# A minibinder and its interface with a cyclic di-GMP-binding protein

We started with a helical minibinder of 89 residues, modelled against a cyclic diguanosine monophosphate-binding protein from Pseudomonadota. It sat with its third and fourth helices across the target's strands and neighbouring loops. All structures and binding effects here were model predictions, and experiments might tell a different story.

The target: MKSDPAAERRRFQRFNFEGTVRLYSGTAMWETKLVDVSLKGVLIERPAEWNGKIGGGYRMDLRINNSVIISMGVSIAHIMPHRLGCRWEKIDLDSFAQLKRLIELNLGDPALLNRELSALGS

The starting design: SMTLEERAEELLEAIGDDREKAKEVVREILEVVEEEEDVDVAVQRGANILGEKVSEEVLDDADLAFYLLFVADLDLEEIREALEEVLEN

Computed backbone of the complex, before any changes:
Amino acid sequence: MKSDPAAERRRFQRFNFEGTVRLYSGTAMWETKLVDVSLKGVLIERPAEWNGKIGGGYRMDLRINNSVIISMGVSIAHIMPHRLGCRWEKIDLDSFAQLKRLIELNLGDPALLNRELSALGS
Amino acid sequence: SMTLEERAEELLEAIGDDREKAKEVVREILEVVEEEEDVDVAVQRGANILGEKVSEEVLDDADLAFYLLFVADLDLEEIREALEEVLEN
């Protein structure tokens, strides 16, 4: 049977919210839109002038308005026509805890999530 | 929380208005899923097919639908079954 509870616990949960993303490599920075985020990784819009490669490493800041709410290392896992699939590579425990809290709120109480995201971005 | 079959249908619809031509693109993606053992390689090859075969006007929607189908960290067998099902209908 494909729907047992153990199988469901092995899947990473995803959510999206309106936000921006900055990628950093050395002194270079690219800003784009957040599309989707999970405990495994993050989908972003492909920045227009970005010319990196699969496997490239970046520091990523997820932002609401001008506030950074999550900052973690990522690598590029997939290059799609208009999107980049990124995988979390370095675990910053505070950022990961915040990510997990946001994902859990999205699953359980999306209205509370929206209020918290608004507060973080104001 | 869409099922995999619903996500595969969203991909088919996003590729284009001509359902039979859209199915041809999905069949190419299915062939990749059948050939590859590594989901990351399959995802990249499938994305390349979209870039080659899907018109610029709809490509933005198509690559989002494609990613959402593959992003669930499911094994390739589950994705294969979903693609086969939408091709049958």
């Amino acid at each position: 049977m494909k729907s047992d509870p153990a199988a469901e616990r092995r899947r990473f949960q995803r959510f999206n919210f309106e936000g921006t993303v900055r990628l950093y490599s050395g002194t270079a920075m690219w800003e784009t839109k957040l599309v989707d985020v999970s405990l495994k990784g993050v989908l972003i819009e492909r920045p227009a002038e970005w010319n990196g490669k699969i496997g490239g490493g970046y520091r990523m800041d997820l932002r609401i308005n001008n506030s950074v709410i999550i900052s973690m290392g990522v690598s590029i896992a997939h290059i799609m026509p208009h999107r980049l699939g990124c995988r979390w590579e370095k675990i910053d425990l505070d950022s990961f805890a915040q990510l997990k809290r946001l994902i859990e709120l999205n699953l359980g109480d999306p209205a509370l999530l929206n209020r918290e995201l608004s507060a973080l971005g104001s | 929380s869409m099922t995999l079959e619903e996500r595969a249908e969203e991909l088919l619809e996003a590729i284009g208005d001509d359902r039979e031509k859209a199915k041809e693109v999905v069949r190419e993606i299915l062939e990749v899923v059948e050939e590859e053992e590594d989901v990351d390689v399959a995802v990249q090859r499938g994305a390349n097919i979209l870039g080659e075969k899907v018109s610029e006007e709809v490509l933005d929607d198509a690559d989002l639908a494609f990613y959402l189908l593959f992003v669930a960290d499911l094994d390739l067998e589950e994705i294969r079954e979903a693609l086969e099902e939408v091709l049958e209908n």

From helix 3, the binder's Asp40, Val43, Gln44 and Ala47 met the target around His78, Ile79 and Met80. From helix 4, Leu59, Asp60 and Asp63 gathered around the target's Pro81, His82 and Arg83, while Tyr67 lay against its Leu43 and Met80. In the following loop, the binder's Asp73 reached the target's Lys40.

Each variant carried one change to the binder and was compared with the parent, meaning the best design up to that point.

## Helix 5 and the loop before it

Bearing the Glu78Leu substitution in helix 5, the binder was predicted to bind with about the same strength. Neither side chain made a lasting contact with the target, which probably explained the indifference. Nearby, the binder's Leu74 settled against the target's Lys40, while Asp73 gave up its salt bridge to that lysine and its contact with the target's Phe12. The starting design remained the parent.

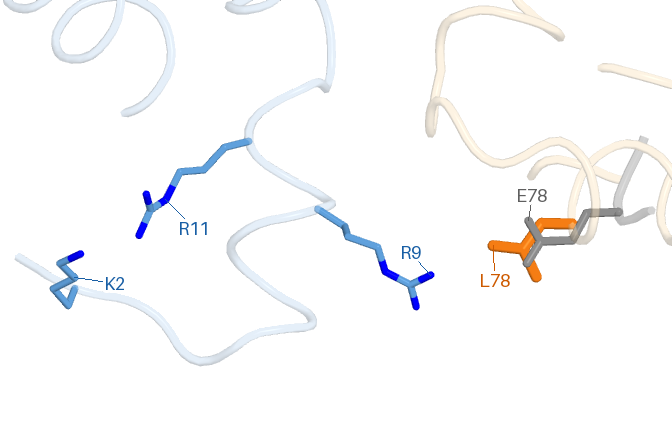
Glu78Leu, with the old side chain in gray, the new one in orange, and the target's Lys2, Arg9 and Arg11 in blue. These views use one predicted model apiece and draw its polar contacts as dashes; the text counts only contacts that most of the models share.

Given Leu74Lys in the loop, the variant was expected to fall far short of the parent in binding. The leucine had only grazed the target's Arg11, yet with lysine the binder could not be placed reliably. A positive charge near that arginine may have been unwelcome, though so faint a contact hardly explained so large a loss. The leucine stayed.

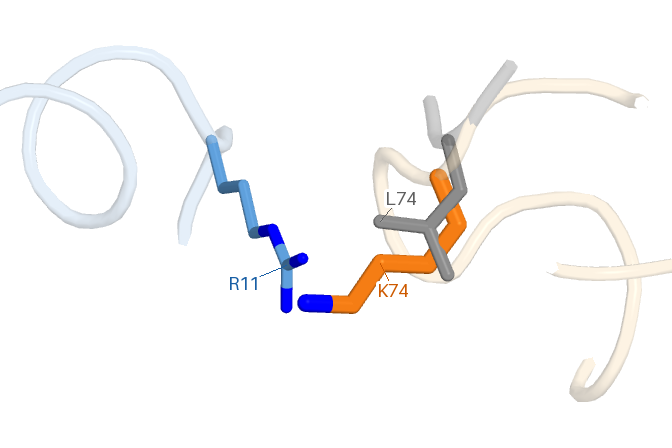
Leu74Lys laid onto the parent's pose, beside the target's Arg11.

## Helix 4 and the adjoining loop

The next change was Asp60Gln, in helix 4, and the predicted hold was neither much tighter nor much looser. Aspartate had rested against the target's His82 and engaged its Arg83 through a backbone hydrogen bond and a salt bridge. Neutral glutamine kept all but the salt bridge, although the pose shifted and the binder's Asp73 left the target's Phe12. The charge seemed dispensable, but the change was not kept.

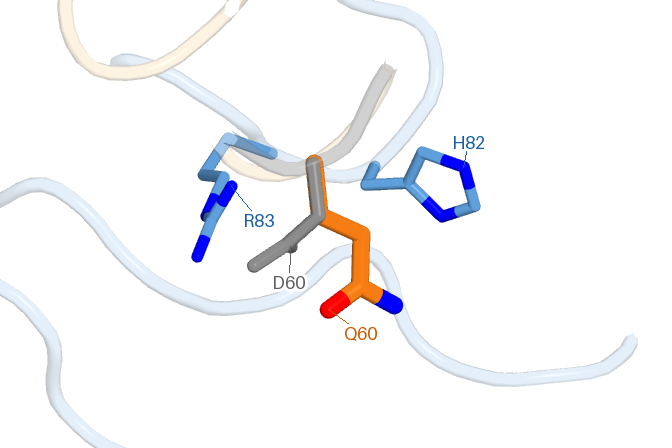
Asp60Gln with the target's His82 and Arg83, the parent laid onto the new pose.

Bearing Asp60Gly, the binder was modelled as binding about as strongly as the parent, which stayed in place. Glycine lost both the packing against the target's His82 and the salt bridge, and the binder's Asp73 again left the target's Phe12. The backbone hydrogen bond to the target's Arg83 survived, suggesting that this position needed little from its side chain.

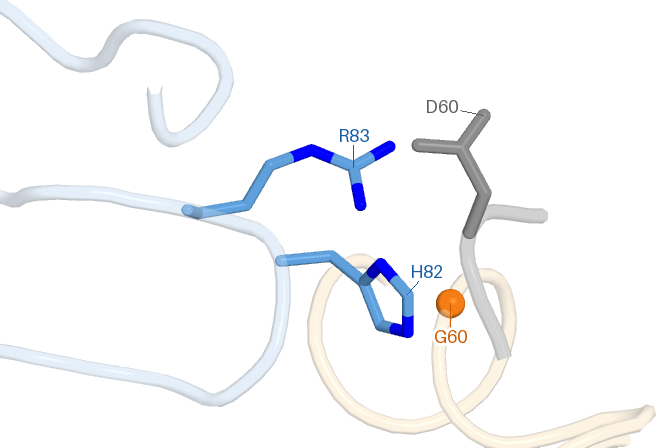
Asp60Gly beside the target's His82 and Arg83.

Given Tyr67Ile, farther along helix 4, the variant was expected to bind far more weakly than the parent. Tyrosine had covered the target's Leu43 and Met80, whereas isoleucine left no convincing bound arrangement. Being hydrophobic was apparently insufficient: the shorter, branched side chain probably lacked the reach and broad face of the ring. Tyrosine was retained.

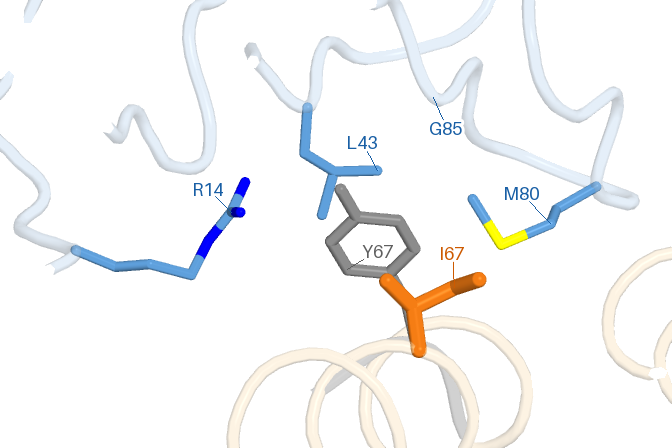
Tyr67Ile laid onto the parent's pose, with the target's Arg14, Leu43, Met80 and Gly85.

With Asp63Tyr, on the same helix, the computed hold became far looser. Aspartate had nestled against the target's Pro81 and His82, hydrogen-bonded to the His82 backbone and formed a salt bridge with Arg83. The tyrosine variant had no dependable placement and was set aside. A bulky, neutral ring was plausibly a poor substitute for a small carboxylate so close to the target's loop.

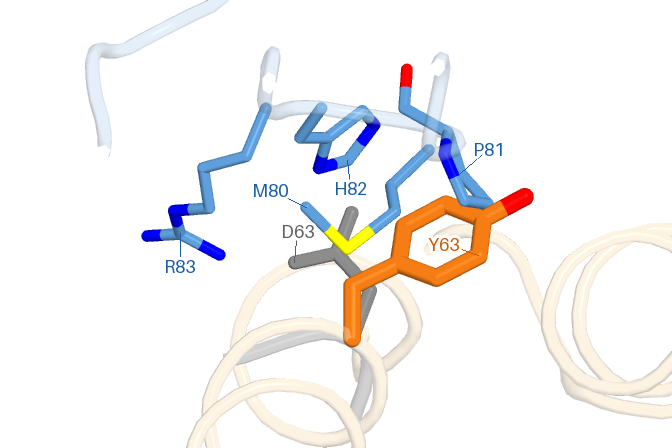
Asp63Tyr laid onto the parent's pose, with the target's Met80, Pro81, His82 and Arg83.

Bearing Asp73Ala in the loop, the binder was predicted to bind much less strongly. Aspartate had touched the target's Phe12 and Lys40 and paired with the lysine's charge; with alanine, the binder's position became uncertain. Losing those contacts was an incomplete explanation, since Glu78Leu had shed the salt bridge and the Phe12 contact at no apparent cost. The parent was unchanged.

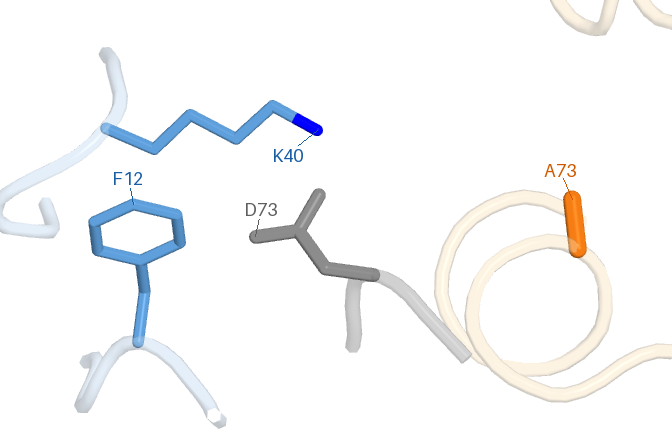
Asp73Ala laid onto the parent's pose, with the target's Phe12 and Lys40.

Given Asp63His, back in helix 4, the variant was expected to trail the parent in binding by a wide margin. It yielded no trustworthy complex and was dropped. Histidine could offer hydrogen bonds, but being larger and mostly neutral, it probably could not reproduce aspartate's fit to the target's His82 backbone and Arg83.

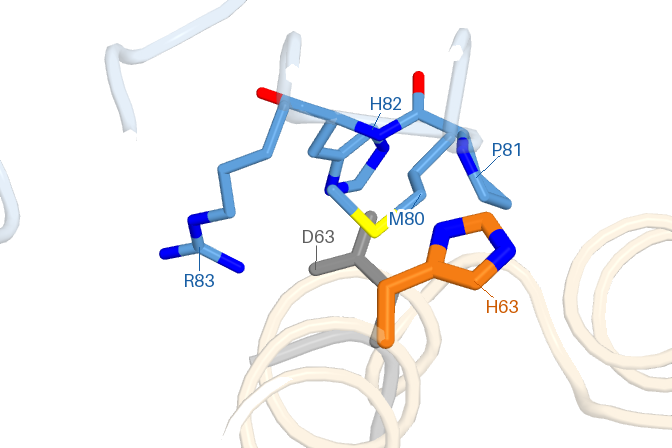
Asp63His laid onto the parent's pose, beside the target's Met80 through Arg83.

Then came Asp63Phe, and the predicted hold was far looser. Phenylalanine had no polar group to offer the target's His82 backbone or Arg83, and no clear binding mode emerged. All three rings had fared alike, so aspartate stayed, though these variants could not separate the cost of added bulk from that of lost charge.

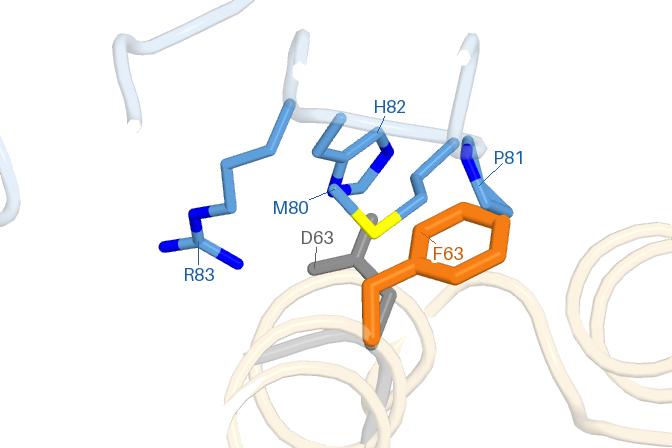
Asp63Phe laid onto the parent's pose, beside the target's Met80 through Arg83.

Bearing Asp60Ala, the binder had essentially unchanged predicted strength. Alanine preserved the packing against the target's His82 and the backbone hydrogen bond to its Arg83, while the salt bridge disappeared, as did the contact between the binder's Asp73 and the target's Phe12. As with glutamine and glycine, the backbone seemed to matter more than the side chain. The starting design was still the parent.

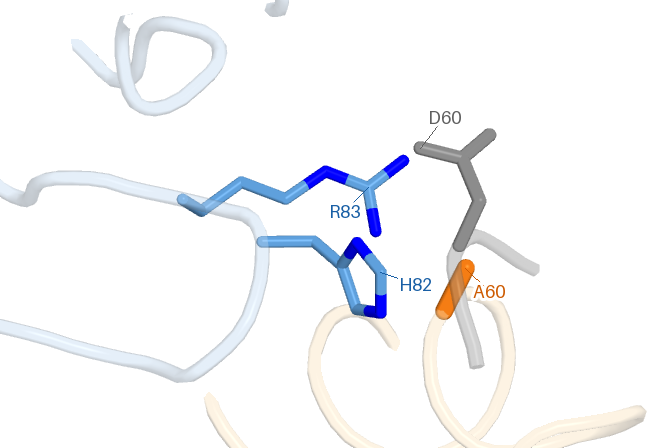
Asp60Ala beside the target's His82 and Arg83.

## Helix 3 and the surface around the target's His78

Given Ala47Phe in helix 3, the variant was expected to surpass the parent in binding. Alanine had reached only the target's Met80, while phenylalanine lay against both Met80 and His78. The pose shifted, bringing the binder's Phe70 onto the target's Lys40. In exchange, the binder lost the hydrogen bonds from Asp40 to the target's His78 and from Asp63 to its His82 backbone, along with Asp60's salt bridge. The broader packing apparently outweighed those losses, and this variant became the parent.

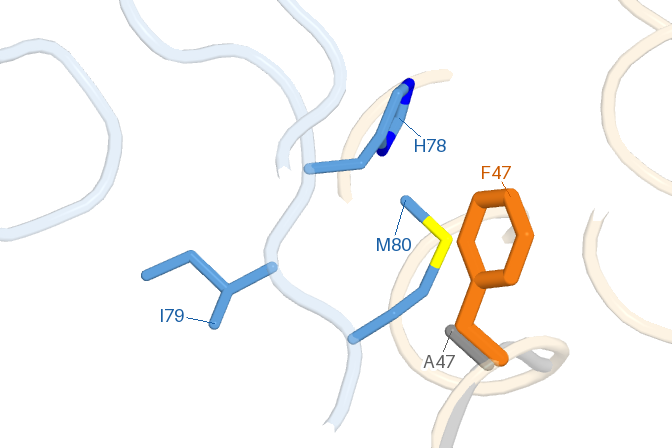
Ala47Phe with the target's His78, Ile79 and Met80, the previous binder laid onto the new pose.

The next change was Asp40Thr, also in helix 3, and the modelled hold was much looser. Aspartate had formed a salt bridge with the target's Arg87, which neutral threonine could not replace, and the variant could not be positioned with confidence. That charge pair probably helped anchor the helix, and aspartate was kept.

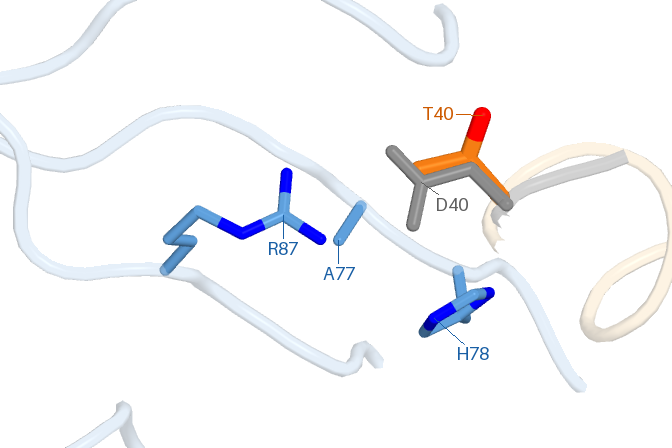
Asp40Thr laid onto the parent's pose, with the target's Ala77, His78 and Arg87.

## The surface around the target's Asp36 and Lys40

Bearing Leu64Glu in helix 4, the binder was predicted to bind far less strongly. Leucine had only brushed the target's Arg10, Leu43 and Arg83, but glutamate gave no reliable complex and was discarded. Those light contacts explained little. Possibly the new charge was partly buried, or was repelled by the target's nearby Asp36.

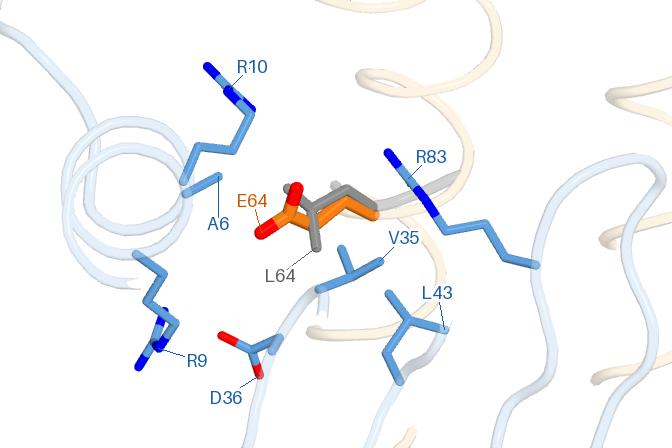
Leu64Glu laid onto the parent's pose, with target residues including Arg10, Asp36, Leu43 and Arg83.

Given Leu68Arg, a turn farther along, the variant was expected to bind more strongly than the parent. Leucine had scarcely reached the target's Asp36; arginine formed a salt bridge with it and also leaned against the target's Arg14, despite their like charges. At the target's Lys40, the binder's Asp73 gained packing and a salt bridge as Phe70 lost its contact. Pairing with the acidic Asp36 probably outweighed any repulsion, and Arg68 joined Phe47 in the new parent.

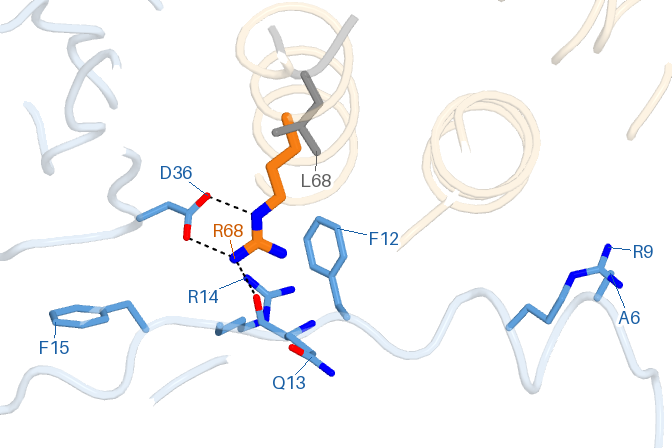
Leu68Arg among target residues including Phe12, Arg14 and Asp36.

With Arg68Asn, the computed hold became far looser. No credible placement remained, and arginine was retained. Losing the salt bridge to the target's Asp36 could not be the whole story, because leucine had managed without it. Short, polar asparagine may also have packed poorly and supported the helix less well than either predecessor.

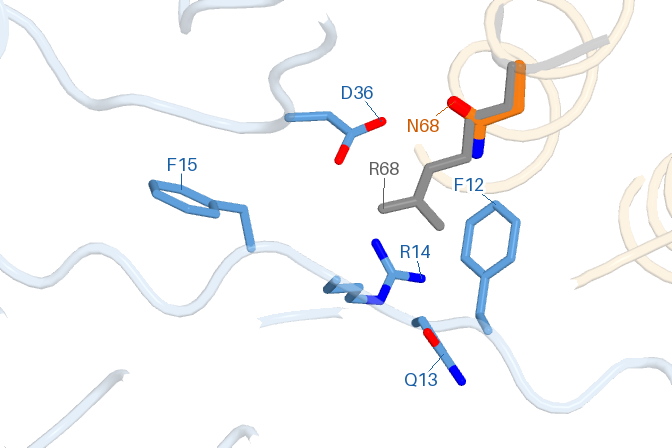
Arg68Asn laid onto the parent's pose, with target residues including Arg14 and Asp36.

Bearing Asp73Ala, now alongside Phe47 and Arg68, the binder was predicted to bind far more strongly than its parent. Aspartate's packing and salt bridge with the target's Lys40 gave way to a backbone hydrogen bond from alanine, and the binder's Phe70 gained a backbone hydrogen bond to the same lysine. At the target's His78, the binder's Asp40 added a backbone hydrogen bond and Gln44 added packing. The change was kept, although it had been very costly in the starting design. Perhaps the intervening changes let the loop settle differently, but neither was isolated as the cause.

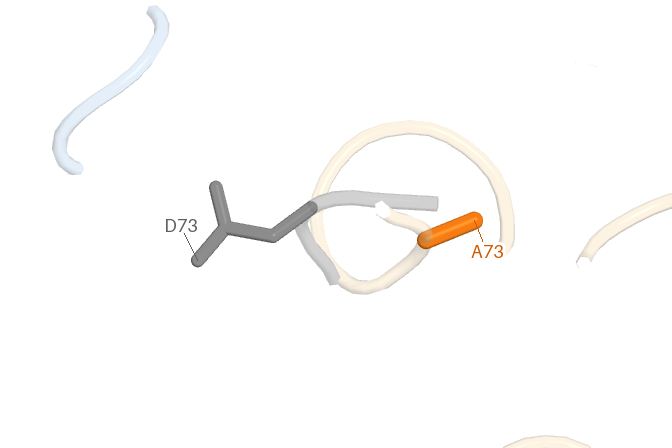
Asp73Ala, with the previous binder laid onto the new pose.

## The interface as a whole

The best design combined Ala47Phe, Leu68Arg and Asp73Ala, and its predicted binding was far better than that of the start.

Its sequence: SMTLEERAEELLEAIGDDREKAKEVVREILEVVEEEEDVDVAVQRGFNILGEKVSEEVLDDADLAFYRLFVAALDLEEIREALEEVLEN

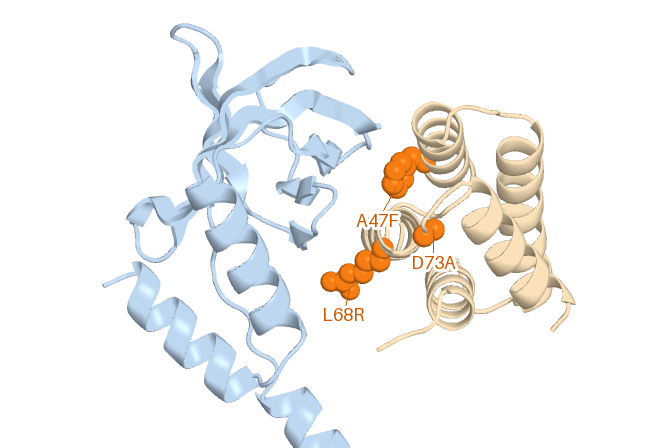
The final complex, with the target in pale blue, the binder in pale orange and the side chains that differ from the start as orange spheres.

So what did this target want? On the binder's helix 3, the predictions favored aspartate at 40 for the target's Arg87 and an aromatic ring at 47 over its His78 and Met80. On helix 4, they favored leucine at 64, tyrosine at 67 against the target's Leu43, and arginine at 68 for its Asp36. Aspartate was preferred to rings at binder position 63, although in the final complex it simply rested against the target's Met80. Position 60 was tolerant in the starting design.

The predictions argued against glutamate at 64, lysine at 74, threonine at 40, isoleucine at 67 and asparagine at 68. At 73, they favored alanine and a backbone contact with the target's Lys40, but only in the binder that already carried Phe47 and Arg68.